Side-chain swaps in a nanobody against a bacterial HTH cro/C1-type domain protein

The site on this bacterial HTH cro/C1-type domain-containing protein posed a problem of mixed chemistry. Its helices and N-terminal loop presented nonpolar groups, including methionine, proline and phenylalanine, close to charged glutamate and arginine side chains. A binder had to cover the greasy surface while leaving those charges either in water or paired with a partner.

Target sequence: MNMCNPPHPGEFITEIYLEPNGISGRHLAEKLGVAPSTLSRVLRSTYRVSPEMALRLSVAAGRSPESWLAMQGVYDLQVARRHVDLGQVGKLVFS

Starting nanobody (VHH) sequence: QVQLQESGGGLVQAGGSLRLSCTTSGFTSRYSVLSWFRQAPGEEREFVGAIGWSDGSTDYADSVKGRFTISRDNAKNTFYLQMNSLKTEDTAVYYCAKALYAPNPRRPLFYDYWGQGTQVTVSS

Backbone model:
Amino acid sequence: MNMCNPPHPGEFITEIYLEPNGISGRHLAEKLGVAPSTLSRVLRSTYRVSPEMALRLSVAAGRSPESWLAMQGVYDLQVARRHVDLGQVGKLVFS
Amino acid sequence: QVQLQESGGGLVQAGGSLRLSCTTSGFTSRYSVLSWFRQAPGEEREFVGAIGWSDGSTDYADSVKGRFTISRDNAKNTFYLQMNSLKTEDTAVYYCAKALYAPNPRRPLFYDYWGQGTQVTVSS
């Protein structure tokens, strides 16, 4: 099975954790121990989730840090697939 | 608060059938994946199969393909594992699990919530 339209972590945080629970971004930033502007950039998808942020999110909201990083990676790969031309990429020959 | 509860485990003869149920409560996202894993004594937890909550798409371990079927009833917040043609090597504790996001449904690290487990014993 493959996930259609993988979310950016910021969109996922908003949809899954903030909106259903009435939690503000400011409140989450407080729990994460980060500046509200730092979290806002993640929520708006202008910052990637770093390993440090993944660890903080794991404690504050749950999920493994690896799951947070995988979510970022899947999103980034989807975006890259739309723009990267692989036609000139060759295979190495291994012996 | 999300909780999972398995039921339907028990003793069955080889060649027989058994149906497990898992009832979930709490939030389920459109990205959610529900799965069954199993663990025999002294072994690592093994993926059995998974179903996408929204689209009903499935994935099965090769060892159970053709014998086991996963289905869901979203209205009852329940998903099922139908086990047919059971073999003694299917003996294990079966766990249901729920992930709010799982790009690889076979890896336990993606699952947020786990049931307590139900014993399935297949006698020869």
């Amino acid at each position: 099975m493959n996930m259609c339209n993988p979310p950016h972590p910021g969109e996922f945080i908003t949809e899954i954790y903030l909106e259903p629970n009435g939690i503000s971004g400011r409140h989450l930033a407080e729990k994460l121990g980060v500046a509200p502007s730092t979290l806002s950039r993640v929520l708006r998808s202008t910052y990637r989730v770093s390993p440090e942020m993944a660890l903080r999110l794991s404690v504050a909201a749950g999920r493994s840090p690896e799951s947070w990083l995988a979510m970022q990676g899947v999103y980034d790969l989807q975006v890259a697939r739309r723009h990267v031309d692989l036609g000139q990429v060759g295979k190495l020959v291994f012996s | 608060q999300v909780q999972l509860q398995e039921s339907g485990g028990g003793l069955v003869q080889a060649g027989g059938s058994l149906r497990l149920s898992c009832t979930t409560s709490g939030f389920t996202s459109r990205y959610s994946v529900l799965s069954w894993f199993r663990q025999a004594p002294g072994e690592e937890r093994e993926f059995v199969g998974a179903i996408g909550w929204s689209d009903g798409s499935t994935d099965y371990a090769d060892s159970v393909k053709g014998r086991f079927t996963i289905s869901r009833d979203n209205a009852k917040n329940t998903f099922y594992l139908q086990m047919n043609s059971l073999k003694t090597e299917d003996t294990a504790v079966y766990y249901c699990a729920k992930a709010l996001y799982a790009p690889n449904p076979r890896r336990p690290l993606f699952y947020d919530y786990w049931g307590q487990g139900t014993q399935v014993t297949v006698s020869s």

Nothing was measured in the lab: every structure and every outcome came from a computer prediction. Residues were numbered sequentially along each chain, without an antibody numbering scheme.

The starting nanobody, which served as the initial working design, engaged the target through its CDR1 and CDR3 loops. Most contacts were nonpolar, with salt bridges from binder Arg30 to target Glu15 and from binder Asp112 to target Arg63. Each trial was built on the working design and judged against it.

Trial 1, F27Y/L100V/Y101F, was predicted to weaken binding. In the working design, binder Phe27 lay against target Ile16 and Pro20, and binder Leu100 also touched Ile16. Binder Tyr101 contacted target Met3, Pro7, Phe12 and Met71 and made a backbone hydrogen bond with Arg63. Although all three swaps were conservative, the variant could not be placed reliably on the target, so its contacts were unknown.

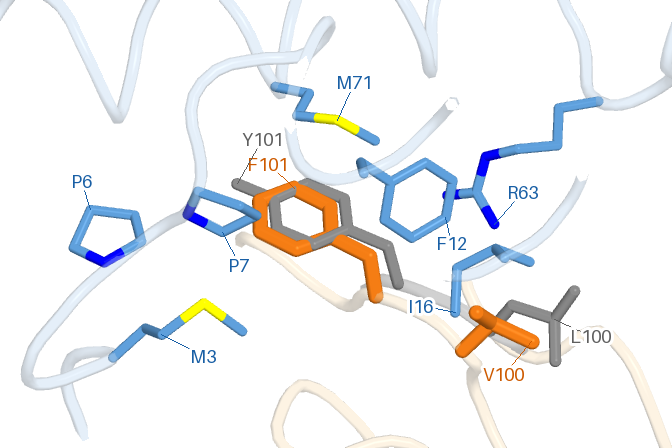
Y101F and L100V near target Pro7, Phe12, Ile16 and Arg63, with old side chains in gray, new ones in orange and target residues in blue. These views use one predicted model apiece and draw its polar contacts as dashes; the description keeps to bonds found in a majority of the models.

Trial 2 introduced F27M/Y101E and also weakened predicted binding. Two aromatic rings were removed, and no dependable pose emerged. Glutamate at binder position 101 would have brought a charge among the target's methionines, proline and phenylalanine, a plausible cost that could not be separated from that of F27M.

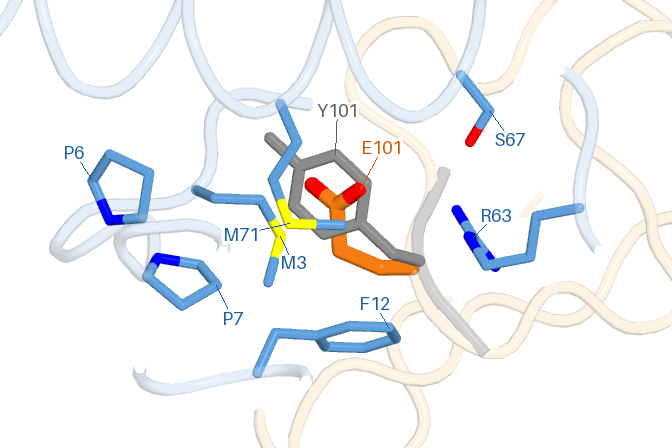
Y101E among target Met3, Pro7, Phe12, Arg63 and Met71.

In trial 3, Y31N/S57N, binding was again predicted to weaken. Binder Tyr31 had rested on target Pro7 and Phe12, whereas Ser57 in CDR2 only grazed target Met1. The new arrangement was uncertain, but the old contacts made the loss of the ring at position 31 the likelier cause.

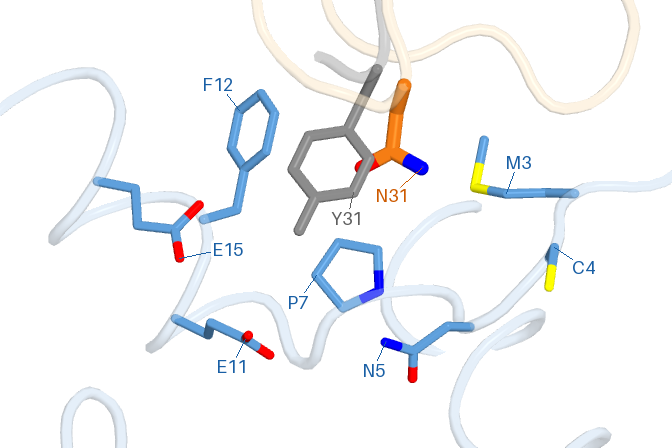
Y31N beside target Pro7, Glu11, Phe12 and Glu15.

The pair T58Y/L100E in trial 4 gave weaker modelled binding. Binder Thr58 had scarcely reached target Met1, while binder Leu100 had made a hydrocarbon contact with target Ile16. A carboxylate was probably a poor substitute in that contact, although there was no trustworthy structure to check this against.

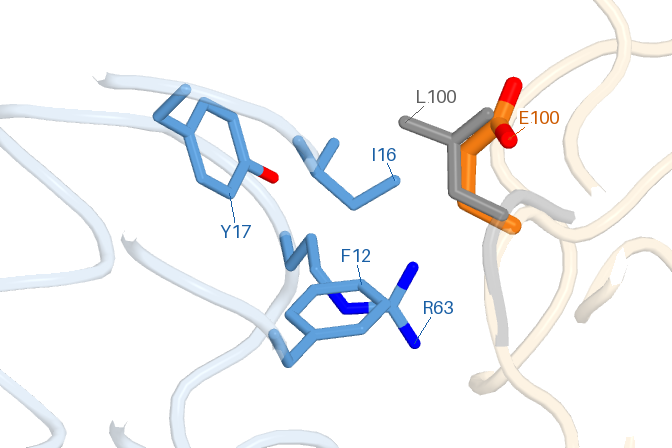
L100E near target Phe12, Ile16, Tyr17 and Arg63.

Trial 5 combined F27V/Y31E/V33Y and was predicted to weaken binding greatly. These CDR1 swaps shrank the side chain facing target Ile16 and Pro20, put a charge in place of the ring on Pro7 and Phe12, and added bulk where binder Val33 had met target Met1. Any of them could have contributed, and the variant's position on the target remained unresolved.

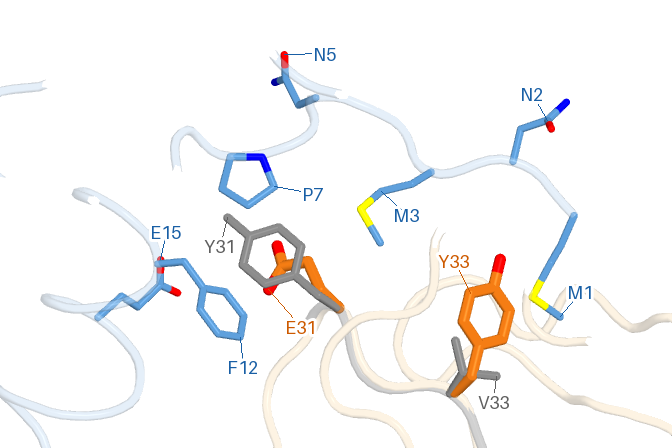
Y31E and V33Y laid onto the earlier design's pose, near target Met1, Pro7, Phe12 and Glu15.

With L100K/Y101W/P105L in trial 6, the prediction was for weaker binding. Lysine brought a charge to the position that had touched target Ile16, tryptophan enlarged the ring beside target Phe12 and Met71, and leucine replaced a proline that had leaned on target Met1. Without a credible pose, the effects of these CDR3 swaps could not be untangled.

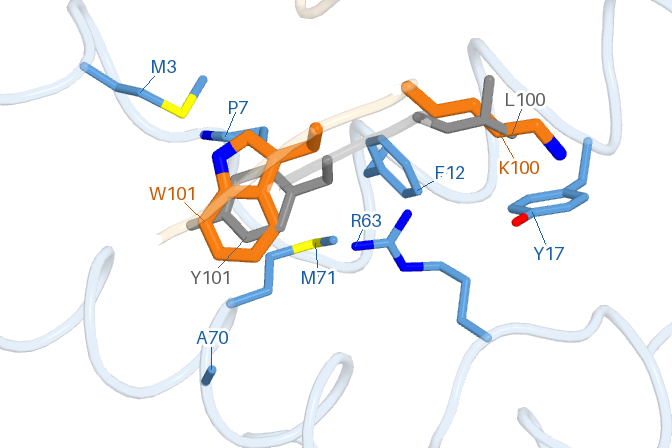
Y101W and L100K near target Pro7, Phe12, Tyr17, Arg63 and Met71.

Trial 7, F27Y/F110R/D112K, weakened computed binding. Binder Phe110 had covered target Ser67 and Ala70, and binder Asp112 had paired with target Arg63. The new contacts could not be established, but replacing both residues with cations removed the arginine's acidic partner and may have introduced repulsion.

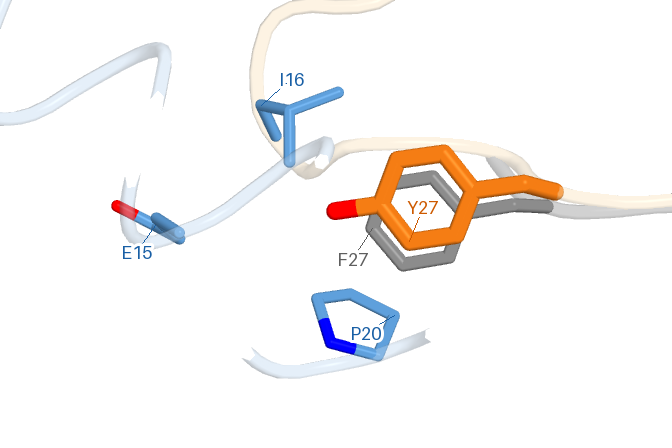
F27Y laid onto the earlier design's pose, beside target Glu15, Ile16 and Pro20.

Trial 8 made the single swap Y31F, which was predicted to weaken binding. Phenylalanine kept the ring that had met target Pro7 and Phe12 and lacked only the hydroxyl, yet the binder no longer had a well-defined placement. This suggested that a polar group on the ring was useful at a position close to target Glu11 and Glu15, although the starting contacts showed no hydrogen bond to account for it.

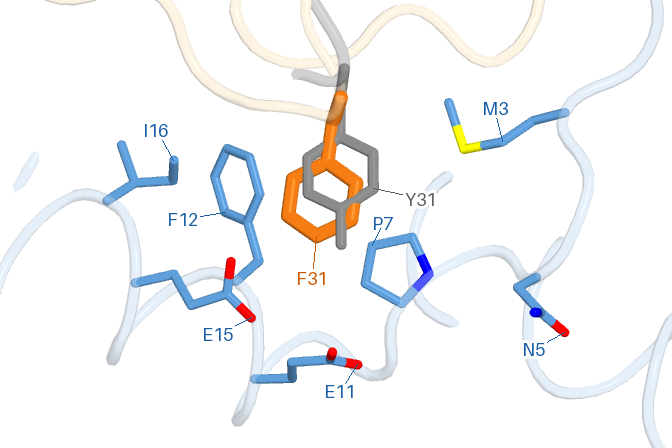
Y31F among target Pro7, Glu11, Phe12, Glu15 and Ile16.

In trial 9, R30K/Y101V/F110L led to weaker predicted binding. Lysine preserved the charge that had paired with target Glu15, while the other swaps exchanged two contacting rings for smaller aliphatic groups. Reduced coverage of the target was a reasonable explanation, but the modelled complex was too uncertain to confirm it.

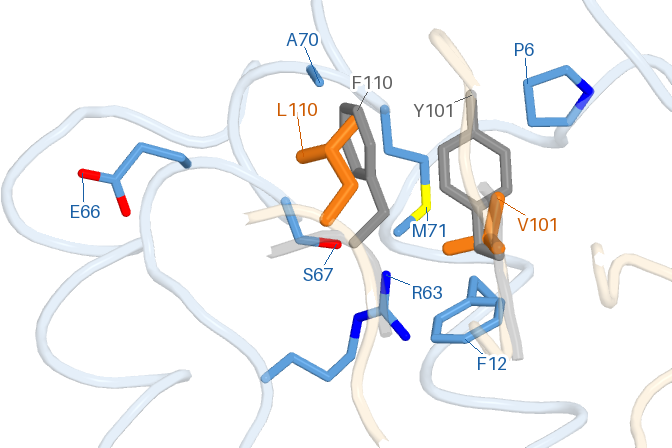
Y101V and F110L near target Phe12, Arg63, Ser67, Ala70 and Met71.

Trial 10, V33F/Y101V, was likewise expected to weaken binding. It placed a larger group at the position facing target Met1 and a much shorter one at position 101, where valine was unlikely to span the surface that tyrosine had covered. No reliable pose was obtained, and the starting sequence remained the working design.

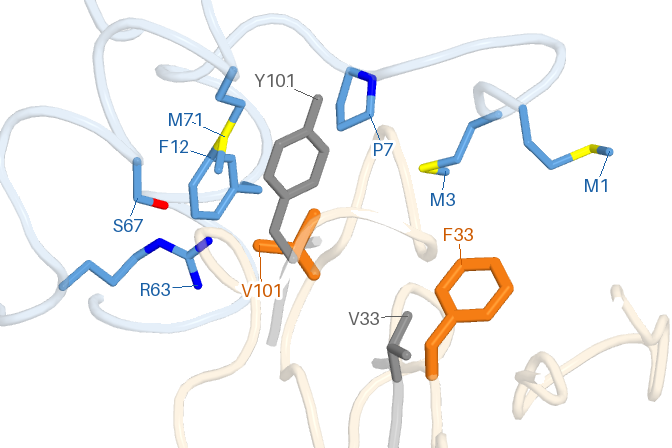
Y101V and V33F near target Met1, Met3, Pro7, Phe12 and Met71.

Trial 11, Y31W/V33T, was predicted to strengthen binding. Binder Trp31 kept the tyrosine's contacts with target Pro7 and Phe12 and extended to Glu11, Glu15 and Ile16. Binder Thr33, similar in shape to valine, still touched target Met1. The broad indole, with its polar NH, seemed well suited to a patch where nonpolar and acidic residues met, although its effect was not isolated from that of V33T.

Elsewhere, binder Asp59, Leu100 and Pro103 gained contacts with target Met1, Phe12 and Ala70, respectively. Binder Phe27, Ser29 and Pro103 lost their respective contacts with target Pro20, Ile16 and Val74. Both swaps were carried into the working design.

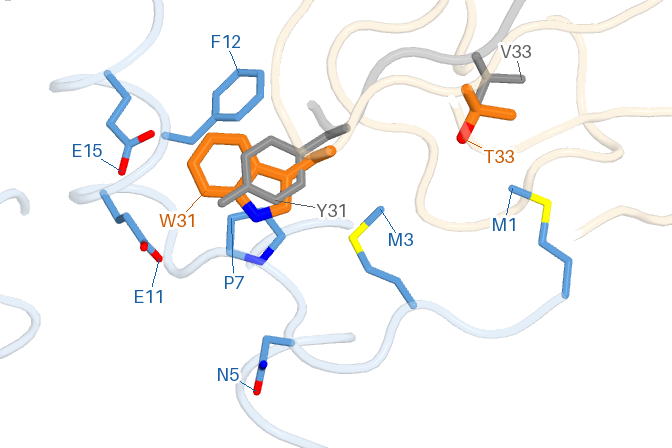
Y31W and V33T near target Met1, Pro7, Glu11, Phe12 and Glu15.

The single swap P105I in trial 12 strengthened predicted binding further. Binder Pro105 had touched only target Met1, whereas Ile105 lay against both Met1 and Met3 and formed a hydrogen bond between its backbone and that of Met1. Unlike proline, isoleucine has a backbone NH and a projecting branched side chain, which suits flexible, nonpolar methionines. Either feature could have accounted for the gain, and the swap was kept.

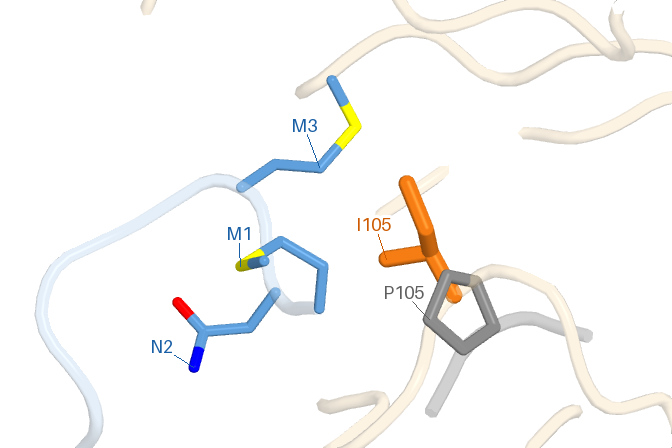
P105I beside target Met1, Asn2 and Met3.

Trial 13 introduced D55Q/L100Y/N104D, and modelled binding strengthened. Binder Leu100 had by then rested on target Phe12 alone, and Tyr100 reached both Phe12 and Ile16. Binder position 55 only brushed target Met3 before and after the swap, and position 104 went from a marginal contact with target Met1 to no consistent contact. The wider nonpolar coverage by Tyr100 was the most visible explanation, but the swaps were not tested separately. Binder Ile105 lost its backbone hydrogen bond to target Met1, suggesting that this bond was dispensable. All three swaps entered the working design.

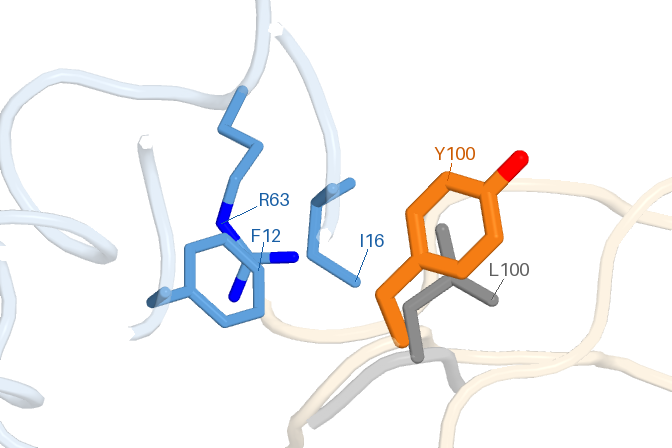
L100Y beside target Phe12, Ile16 and Arg63.

In trial 14, W31Y/F110L was predicted to weaken binding. Binder Trp31 had been touching target Cys4, Pro7, Glu11, Phe12, Glu15 and Ile16. Tyrosine retained Cys4, Pro7 and Phe12 and hydrogen bonded to Glu15, but gave up Glu11 and Ile16. Binder Leu110 kept target Ser67 and Ala70 and added Glu66, while binder Pro103 gained target Met71 and binder Leu109 gained a backbone hydrogen bond with target Ser64. These additions apparently did not make up for the smaller side chain at one or both swapped positions, and the working design was unchanged.

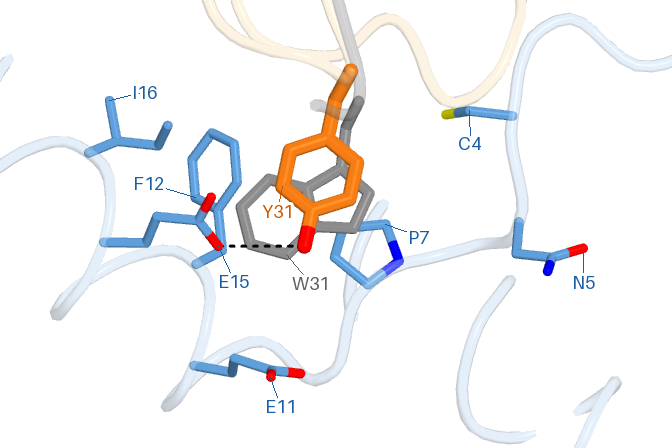
W31Y among target Cys4, Pro7, Glu11, Phe12, Glu15 and Ile16.

Trial 15, Y101L/F110Y, weakened predicted binding by a large margin. In the working design, binder Tyr101 sat among target Cys4, Pro6, Pro7, Phe12 and Met71. Leucine was nonpolar but lacked the flat ring and its reach, while F110Y added a hydroxyl near target Ser67 and Ala70. The variant had no clear binding geometry, so either swap could have been responsible.

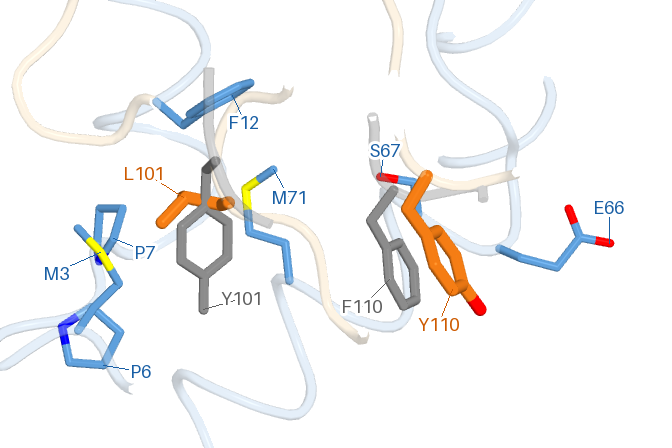
Y101L and F110Y near target Pro6, Pro7, Phe12, Ser67 and Met71.

Trial 16 made Y101N alone, and binding was predicted to weaken sharply. Binder Asn101 kept the backbone hydrogen bond with target Arg63 and still touched Pro7 and Phe12, but it lost Cys4, Pro6 and Met71. New contacts from binder Pro103 to target Met71 and from binder Ile105 to target Met1 did not compensate. The tyrosine's value therefore appeared to lie largely in filling this nonpolar pocket, and the swap was discarded.

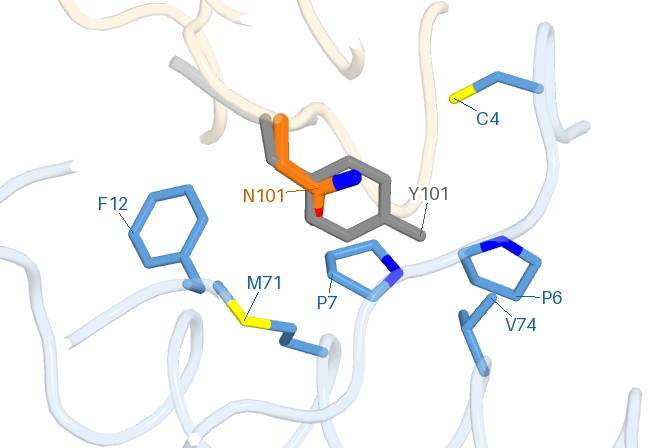
Y101N among target Cys4, Pro6, Pro7, Phe12 and Met71.

The best design overall was the one from trial 13, which carried Y31W/V33T/D55Q/L100Y/N104D/P105I. It was predicted to bind far more strongly than the starting nanobody, although its interface was modelled with only moderate confidence.

Final nanobody sequence: QVQLQESGGGLVQAGGSLRLSCTTSGFTSRWSTLSWFRQAPGEEREFVGAIGWSQGSTDYADSVKGRFTISRDNAKNTFYLQMNSLKTEDTAVYYCAKAYYAPDIRRPLFYDYWGQGTQVTVSS

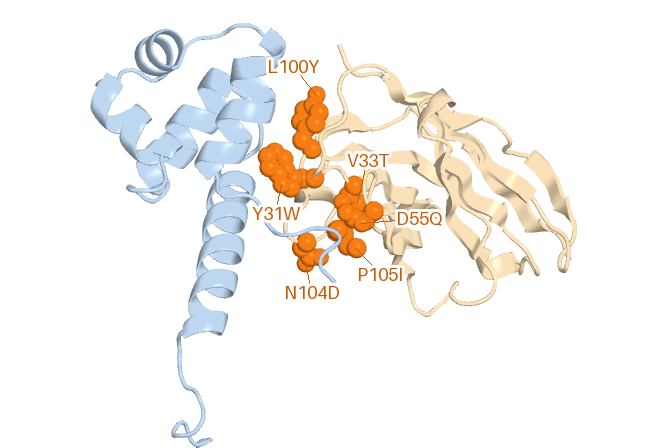
The whole final complex, with the target in pale blue, the binder in pale orange and the side chains that differ from the start as orange spheres.

Overall, the predictions favored a binder that gathered aromatic side chains around target Phe12. Tyrosine at binder position 101 had the clearest support, since every variant that replaced it fared worse, although only asparagine was tested alone. The favored designs carried tryptophan at position 31, spanning target Pro7, Phe12, Ile16 and the neighboring glutamates, and the best also had tyrosine at position 100, over Phe12 and Ile16. Both arrived with other swaps, whereas nonpolar isoleucine at position 105 helped on its own, beside the target's N-terminal methionines. Around this core, the best design retained binder Phe27 on target Ile16 and binder Phe110 on target Ser67 and Ala70. It also paired binder Arg30 with target Glu11 and Glu15, and binder Asp112 with target Arg63.

The predictions disfavored variants with smaller or charged residues at binder positions 31, 100 and 101, including one that merely removed the hydroxyl of Tyr31. Variants that replaced Phe27 or Phe110, put a bulky ring at position 33 or reversed the charge at position 112 also fared worse, though always in combination with other swaps. The favored pattern was broad, well-fitted coverage of the nonpolar patch, with complementary charges at its edge.